Antibody Fv variants against a PTS system IIA component

The target was a PTS system IIA component from Lactobacillales.

Target sequence: MDGLELTAFNIISTVGTAKSKVMESMDYARKGKFKEAEQLINEANESLRAGEKEHFTVITQEAKEKNVELTLLFMHAEDQLMTTVVLRDVANELLEMNKNFYELKNLVEELAGK

Starting heavy and light chains, each numbered sequentially: VH: EVQLQESGPSLVKPSQTLSLTCSVTGDSITSNRWSWIRKFPGNKLEYMGYINYDGDTFYHPSLKSRISITRDTSKNQYYLQLNSVTTEDTATYYCARFIFDYWGQGTSVTVSS VL: DIVLTQSPATLSVTPGDSVSLSCRASQSIEFQLHWYQQKSHESPRLLIKYAFRRNSGIPSRFSGSGSGTDFTLSINSVETEDFGMYFCQQRKSRPKTFGGGTKLEIK

Predicted structure:
Amino acid sequence: MDGLELTAFNIISTVGTAKSKVMESMDYARKGKFKEAEQLINEANESLRAGEKEHFTVITQEAKEKNVELTLLFMHAEDQLMTTVVLRDVANELLEMNKNFYELKNLVEELAGK
Amino acid sequence: EVQLQESGPSLVKPSQTLSLTCSVTGDSITSNRWSWIRKFPGNKLEYMGYINYDGDTFYHPSLKSRISITRDTSKNQYYLQLNSVTTEDTATYYCARFIFDYWGQGTSVTVSS
Amino acid sequence: DIVLTQSPATLSVTPGDSVSLSCRASQSIEFQLHWYQQKSHESPRLLIKYAFRRNSGIPSRFSGSGSGTDFTLSINSVETEDFGMYFCQQRKSRPKTFGGGTKLEIK
């Protein structure tokens, strides 16, 4: 189906952008660049909302017509959306853990008399 | 709750020694690092030095010849001595804990004849 | 000694504005920077530890960022109680030096 396939590709593309930003945010967080990491997570949330809008449009339209065909491409779009949401939540937790690590490291360095 | 309180004279004559006391409650002076900071007229802050939990001290290089920080662990107090003061030592003096999470309320010292 | 340069010297704003205060170090201090607030006739209050960590009891509208030589204190939606002096302090090298301060005042 052209419309469903286009929508699935749009979801995958939008979610892929979000996933890339989430992965980059974890790299920044590990390096202590916390503001940059937070900004990337915020941008990923915006992309995820865009993908969720595309998904909701398909669900609403196909529920009305009761002719939903479950395709592998659409299932893939769904699994990318859900897994990226989980990855974003994990990235938020890792951000806090990296902040805790840096705080402890800085305290230890100061105590060591440097 | 940790509390610090400075005490000492508010007026000291030039060439005399300024002596201040910081009284600490809610923490032990042997379990932390304790500092003296001063604020000059015009809002300039200067870190003066510290006494460590083990008794080691550090002094700002510009003050090293005139400053002494000591403690009395039985009274849970630590002290600032600043020798040979001039009018340029007029400031509000603060005591503070290690990462400066707790400060005393400050004591104003004027050096004047 | 490590010199800290704070800018601007004075920042006039209306309550509700969001502002950023700058502190620049003369050499890298990694994350070893604290931010303090001092209101008239009060002692300094620790706001931010180690560039990014809010001290206990500090409202979430305060945040810190930066590392190395360039640091920012951000206040999202300034409240009337926030007016006063703001100081940065480096803790990387002795002597632990302070910046010259930024005065946050009502427009």

All structures and binding effects described here were computed, and none was measured.

(1) The first mutant changed Y to F at position 50 and F to R at position 52, both in light CDR-L2. Predicted binding was greatly reduced relative to the starting design, and no reliable pose emerged. Light Y50 had rested against target N106 and L107 and hydrogen-bonded to E110, which phenylalanine cannot do. Light F52 had lain against target F34, K99, Y102 and E103, a partly aromatic patch that may suit arginine poorly.

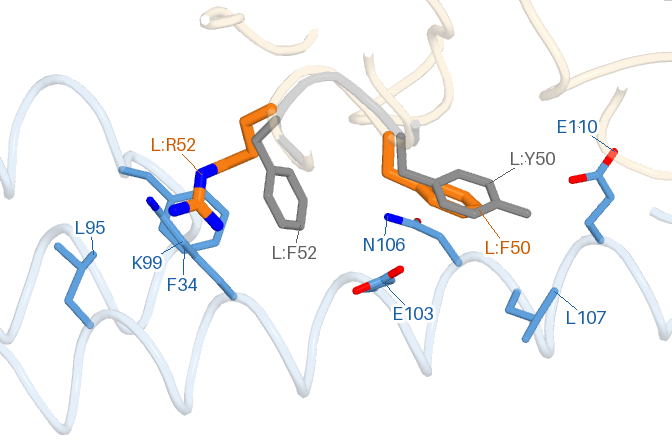
Light Y50F and F52R overlaid on the earlier pose near target F34, E103 and E110, with old side chains gray, new ones orange and target residues blue. Only one of the repeated predictions is pictured each time, with dashes for its possible hydrogen bonds; some don't hold up in repeat predictions, and the text doesn't count them.

(2) Heavy I to L at position 99 (CDR-H3) was combined with light F to I at position 52 and R to N at position 91 (CDR-L3). This was a far poorer predicted binder, with no dependable placement. Heavy I99 had only grazed the target, so the likelier causes were loss of the light F52 ring and of the salt bridge from light R91 to target E110.

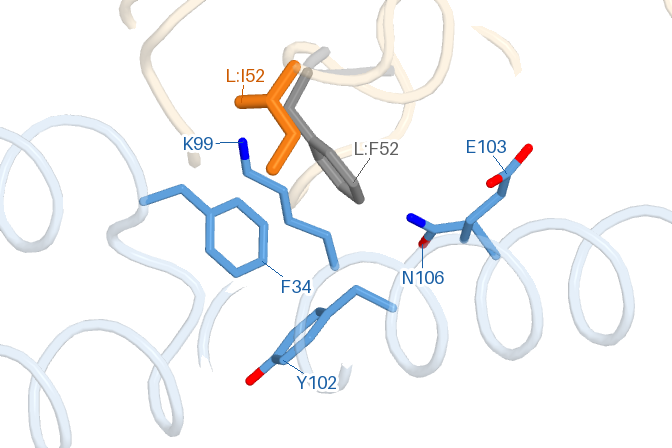
Light F52I overlaid on the earlier pose, beside target F34, K99 and Y102.

(3) The light chain received K to R at framework position 49 and F to M at position 52. The pair was predicted to impair binding severely, leaving the pose uncertain. Arginine retained the charge with which light K49 had paired with target E103, which suggested that flexible methionine was a poor substitute for the ring, although neither mutation was tested alone.

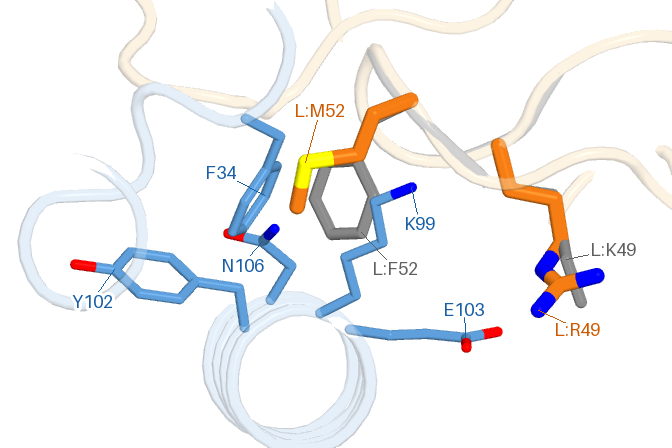
Light K49R and F52M overlaid on the earlier pose, near target F34, Y102 and E103.

(4) Light F to L at position 31 (CDR-L1) accompanied light R to F at position 53 (CDR-L2). The modelled interaction became much weaker and lacked a settled geometry. Light F31 had contacted target G32 and Y102. Light R53 had formed salt bridges with target E96 and E103 and a hydrogen bond to N100, none of which a phenyl ring could supply.

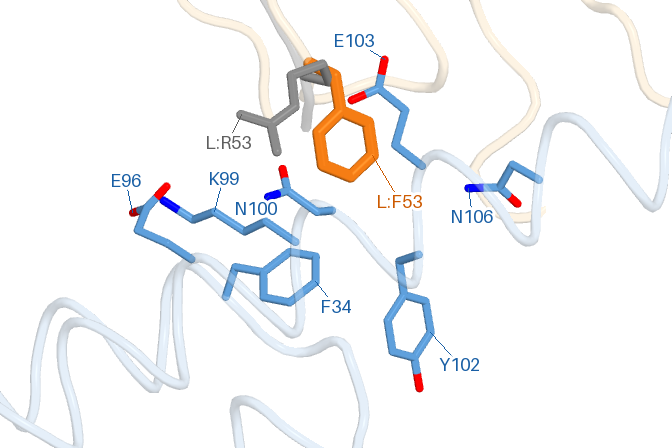
Light R53F with target E96, N100 and E103.

(5) This mutant carried light F to D at position 31, Q to H at position 32 (CDR-L1) and Y to F at position 50. Predicted binding was reduced, and the antibody adopted a different pose. Light D31 found no stable partner, while light H32 and F50 lay against target G3 and L6, respectively. Losing the hydrogen bonds from light Q32 to the target N106 backbone and from light Y50 to target E110 may have loosened the original arrangement.

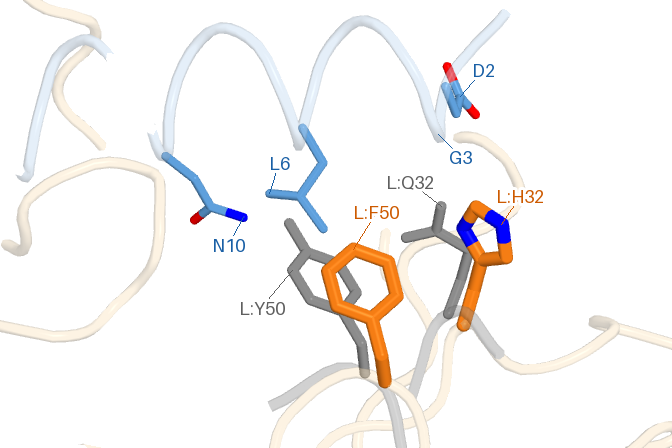
Light Q32H and Y50F near target G3 and L6, with the old binder overlaid on the new pose.

(6) The light mutations were Q to N at position 32, F to E at position 52 and K to Q at position 92 (CDR-L3). Together they were predicted to be strongly deleterious, and the complex could not be modelled reliably. Light K92 had made no persistent contact. Glutamate at light 52 probably clashed in charge with target E103 besides forfeiting the ring, and the shorter light N32 may have fallen short of target N106.

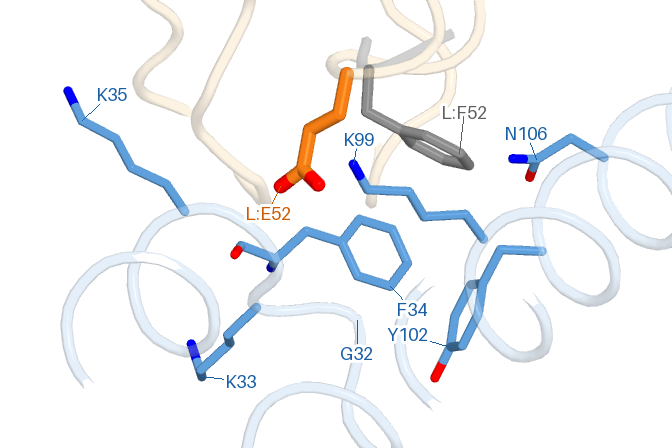
Light F52E overlaid on the earlier pose, among target F34, K99 and Y102.

(7) Heavy R to W at position 33 (CDR-H1) was paired with light Q to K at position 32. Predicted binding improved, and this became the best design so far. Heavy R33 had only brushed target E110 and L111, whereas tryptophan gave L111 a broad nonpolar partner. Light K32 still hydrogen-bonded to target N106 and added a salt bridge to E109. Either gain could have outweighed the lost contact between heavy F98 and target L107.

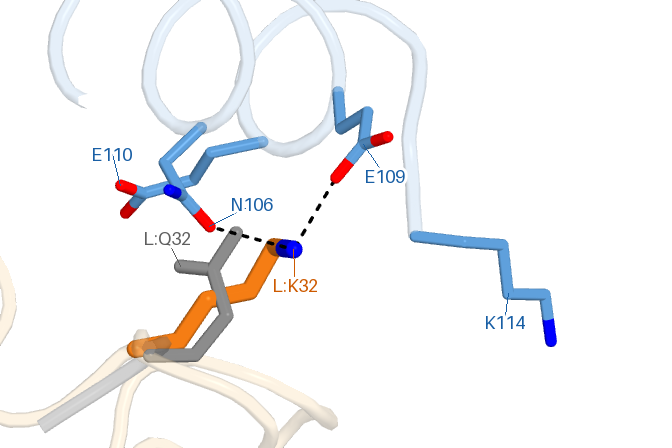
Light Q32K with target N106, E109 and E110.

(8) To that design were added heavy I to P at position 99, light F to H at position 31 and light P to A at position 95 (CDR-L3). The result was a better predicted binder, and all three were carried forward. Light H31 preserved ring contact with target G32 and Y102 and gained a hydrogen bond to the G32 backbone. Heavy P99 and light A95 had no lasting contacts but may have altered loop shape. Heavy F98 regained target L107, although light K32 now lay near the like-charged target K105.

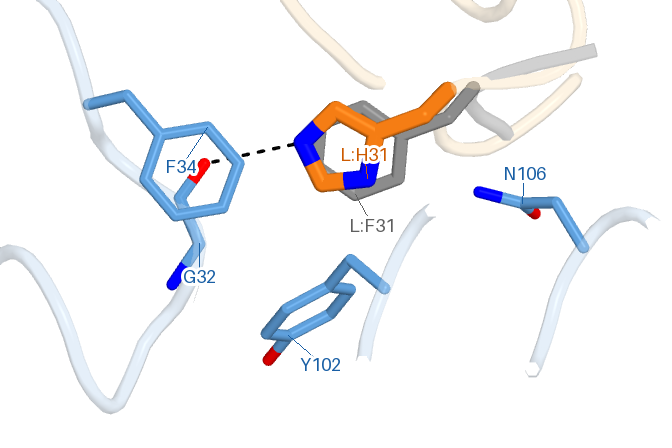
Light F31H with target G32 and Y102.

(9) Heavy F to E at position 98 (CDR-H3) was introduced with light R to F at position 53. Predicted binding fell sharply below that of the best design so far, and no credible pose remained. Heavy F98 had lain against target L107, E110 and L111, where a carboxylate would be expected to fit badly. The light mutation again removed polar bonds to target N100 and E103.

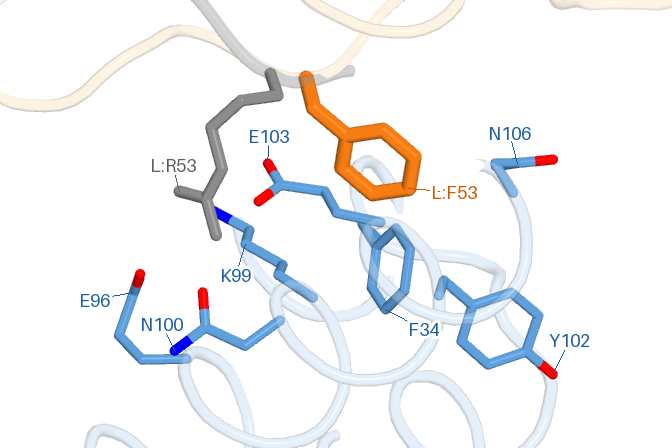
Light R53F beside target N100 and E103.

(10) Two light lysines were replaced, K to Y at position 49 and K to A at position 96 (CDR-L3). The modelled interaction weakened greatly, with no well-defined pose. These residues had formed salt bridges with target E103 and E110, respectively, so the loss of charge complementarity was a plausible cause.

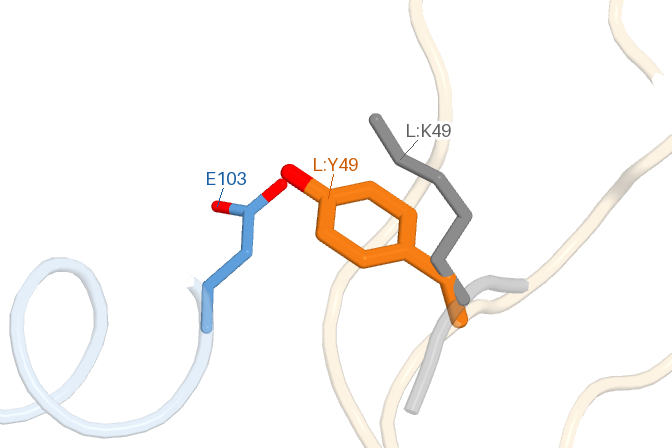
Light K49Y overlaid on the earlier pose, beside target E103.

(11) Light F to T at position 52 came with light K to R at position 96. The mutant was a much poorer predicted binder and could not be placed with certainty. Arginine could in principle still pair with target E110, so suspicion fell mainly on threonine, which was probably too small to cover target F34 and Y102.

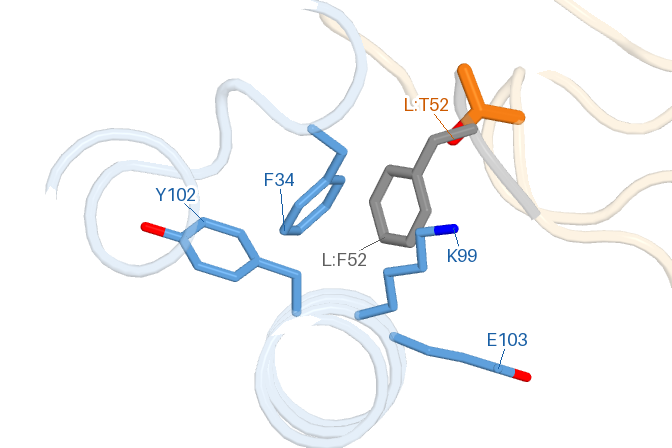
Light F52T with target F34, K99, Y102 and E103.

(12) Heavy Y to W at position 50 (CDR-H2) was combined with light K to S at position 32. Predicted binding was essentially unchanged, and neither mutation was kept. Both heavy-chain rings merely skimmed target K114. Serine gave up the bonds to target N106 and E109 but removed the repulsion with K105. New contacts may have compensated, as light E30 formed a salt bridge with target K105 and light R94 met target G113.

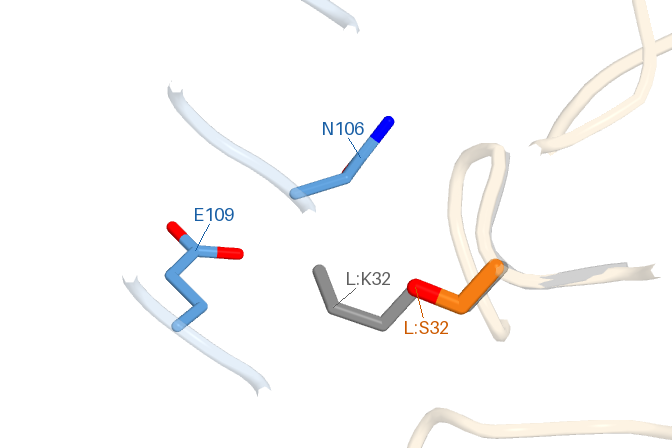
Light K32S with target N106 and E109.

(13) The light chain took K to R at position 32, R to S at position 94 (CDR-L3) and K to M at position 96. These were predicted to impair binding greatly, and the pose was unresolved. Serine probably lacked the reach of light R94 toward target K114, and methionine could not form the salt bridge to target E110. The contribution of light R32 could not be separated.

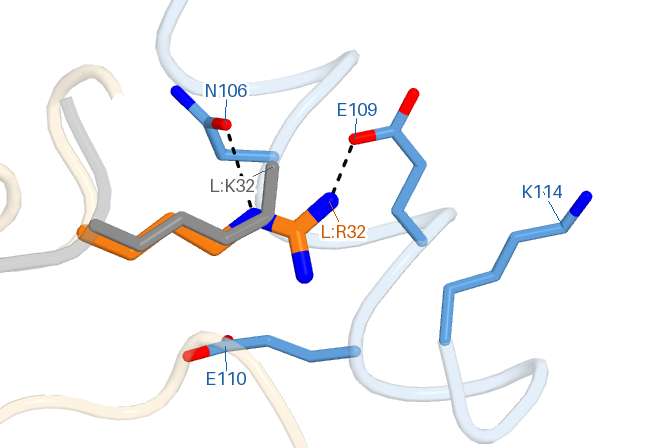
Light K32R near target N106, E109 and E110.

(14) Heavy F to S at position 98 was paired with light K to R at position 32. The modelled interaction became weaker. Serine lost target L107 and L111 and scarcely reached E110. Light R32 lay against target N106 and E109 without the lysine's hydrogen bond or salt bridge, and light K96 lost its salt bridge to target E110.

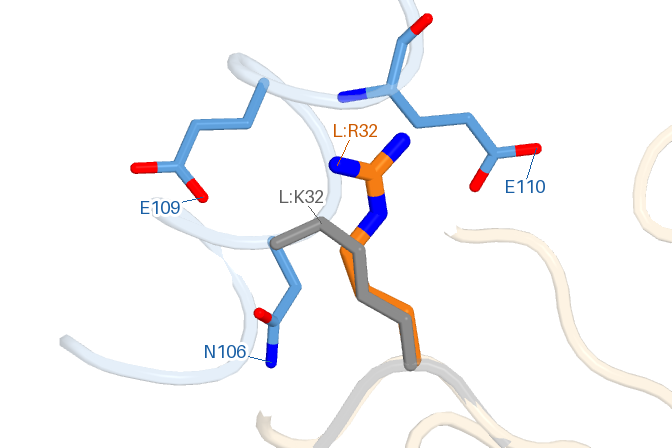
Light K32R with target N106 and E109.

(15) Heavy Y to H at position 50 accompanied light S to N at position 93 (CDR-L3). The pair was predicted to be beneficial and was retained. Where tyrosine had skimmed target K114, histidine hydrogen-bonded to its backbone. Heavy N52 also came against this lysine, and heavy D54 and D56 formed salt bridges with it. Light 93 had no stable contact in either form, so the smaller polar ring seemed the likelier cause.

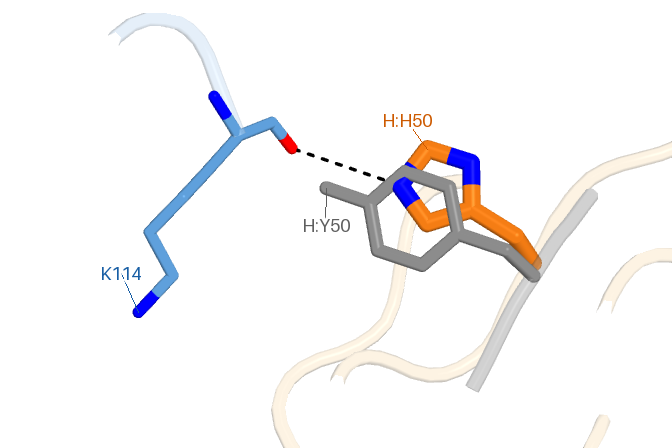
Heavy Y50H with target K114.

Mutant 15 was the best design overall and a far better predicted binder than the start, with a confidently modelled interface. It carried heavy W33, H50 and P99 and light H31, K32, N93 and A95.

Final sequences: VH: EVQLQESGPSLVKPSQTLSLTCSVTGDSITSNWWSWIRKFPGNKLEYMGHINYDGDTFYHPSLKSRISITRDTSKNQYYLQLNSVTTEDTATYYCARFPFDYWGQGTSVTVSS VL: DIVLTQSPATLSVTPGDSVSLSCRASQSIEHKLHWYQQKSHESPRLLIKYAFRRNSGIPSRFSGSGSGTDFTLSINSVETEDFGMYFCQQRKNRAKTFGGGTKLEIK

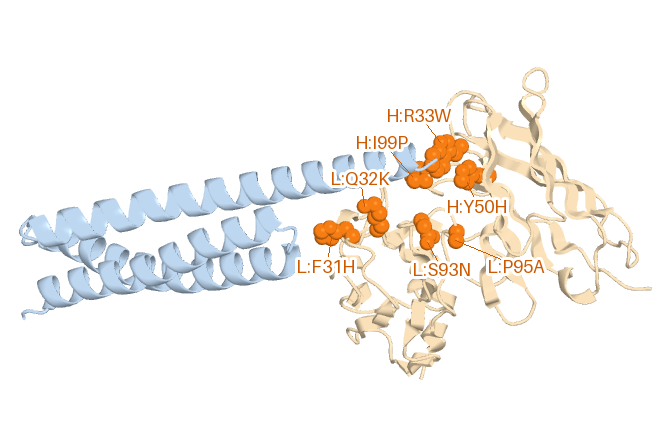
The final complex, with the target pale blue, the binder pale orange and side chains that differ from the start as orange spheres.

Because mutations always came in groups, the preferences of individual positions remained inferences. Along the target's acidic helical face, the predictions favored positive side chains: light K49 and R53 at target E103, and light R91 and K96 at target E110. They also favored aromatic residues, with light F52 against target F34 and Y102, light Y50 bonding to target E110, and heavy F98 and W33 against target L111. Histidines at light 31 and heavy 50 suited the backbone of target G32 and K114, with heavy D54 and D56 complementing the lysine's charge. Light 32 accommodated lysine or serine, whereas both arginine mutants fared worse. The predictions argued against replacing light F52 or heavy F98 with non-aromatic residues, removing the hydroxyl of light Y50, or neutralizing the charges facing target E103 and E110.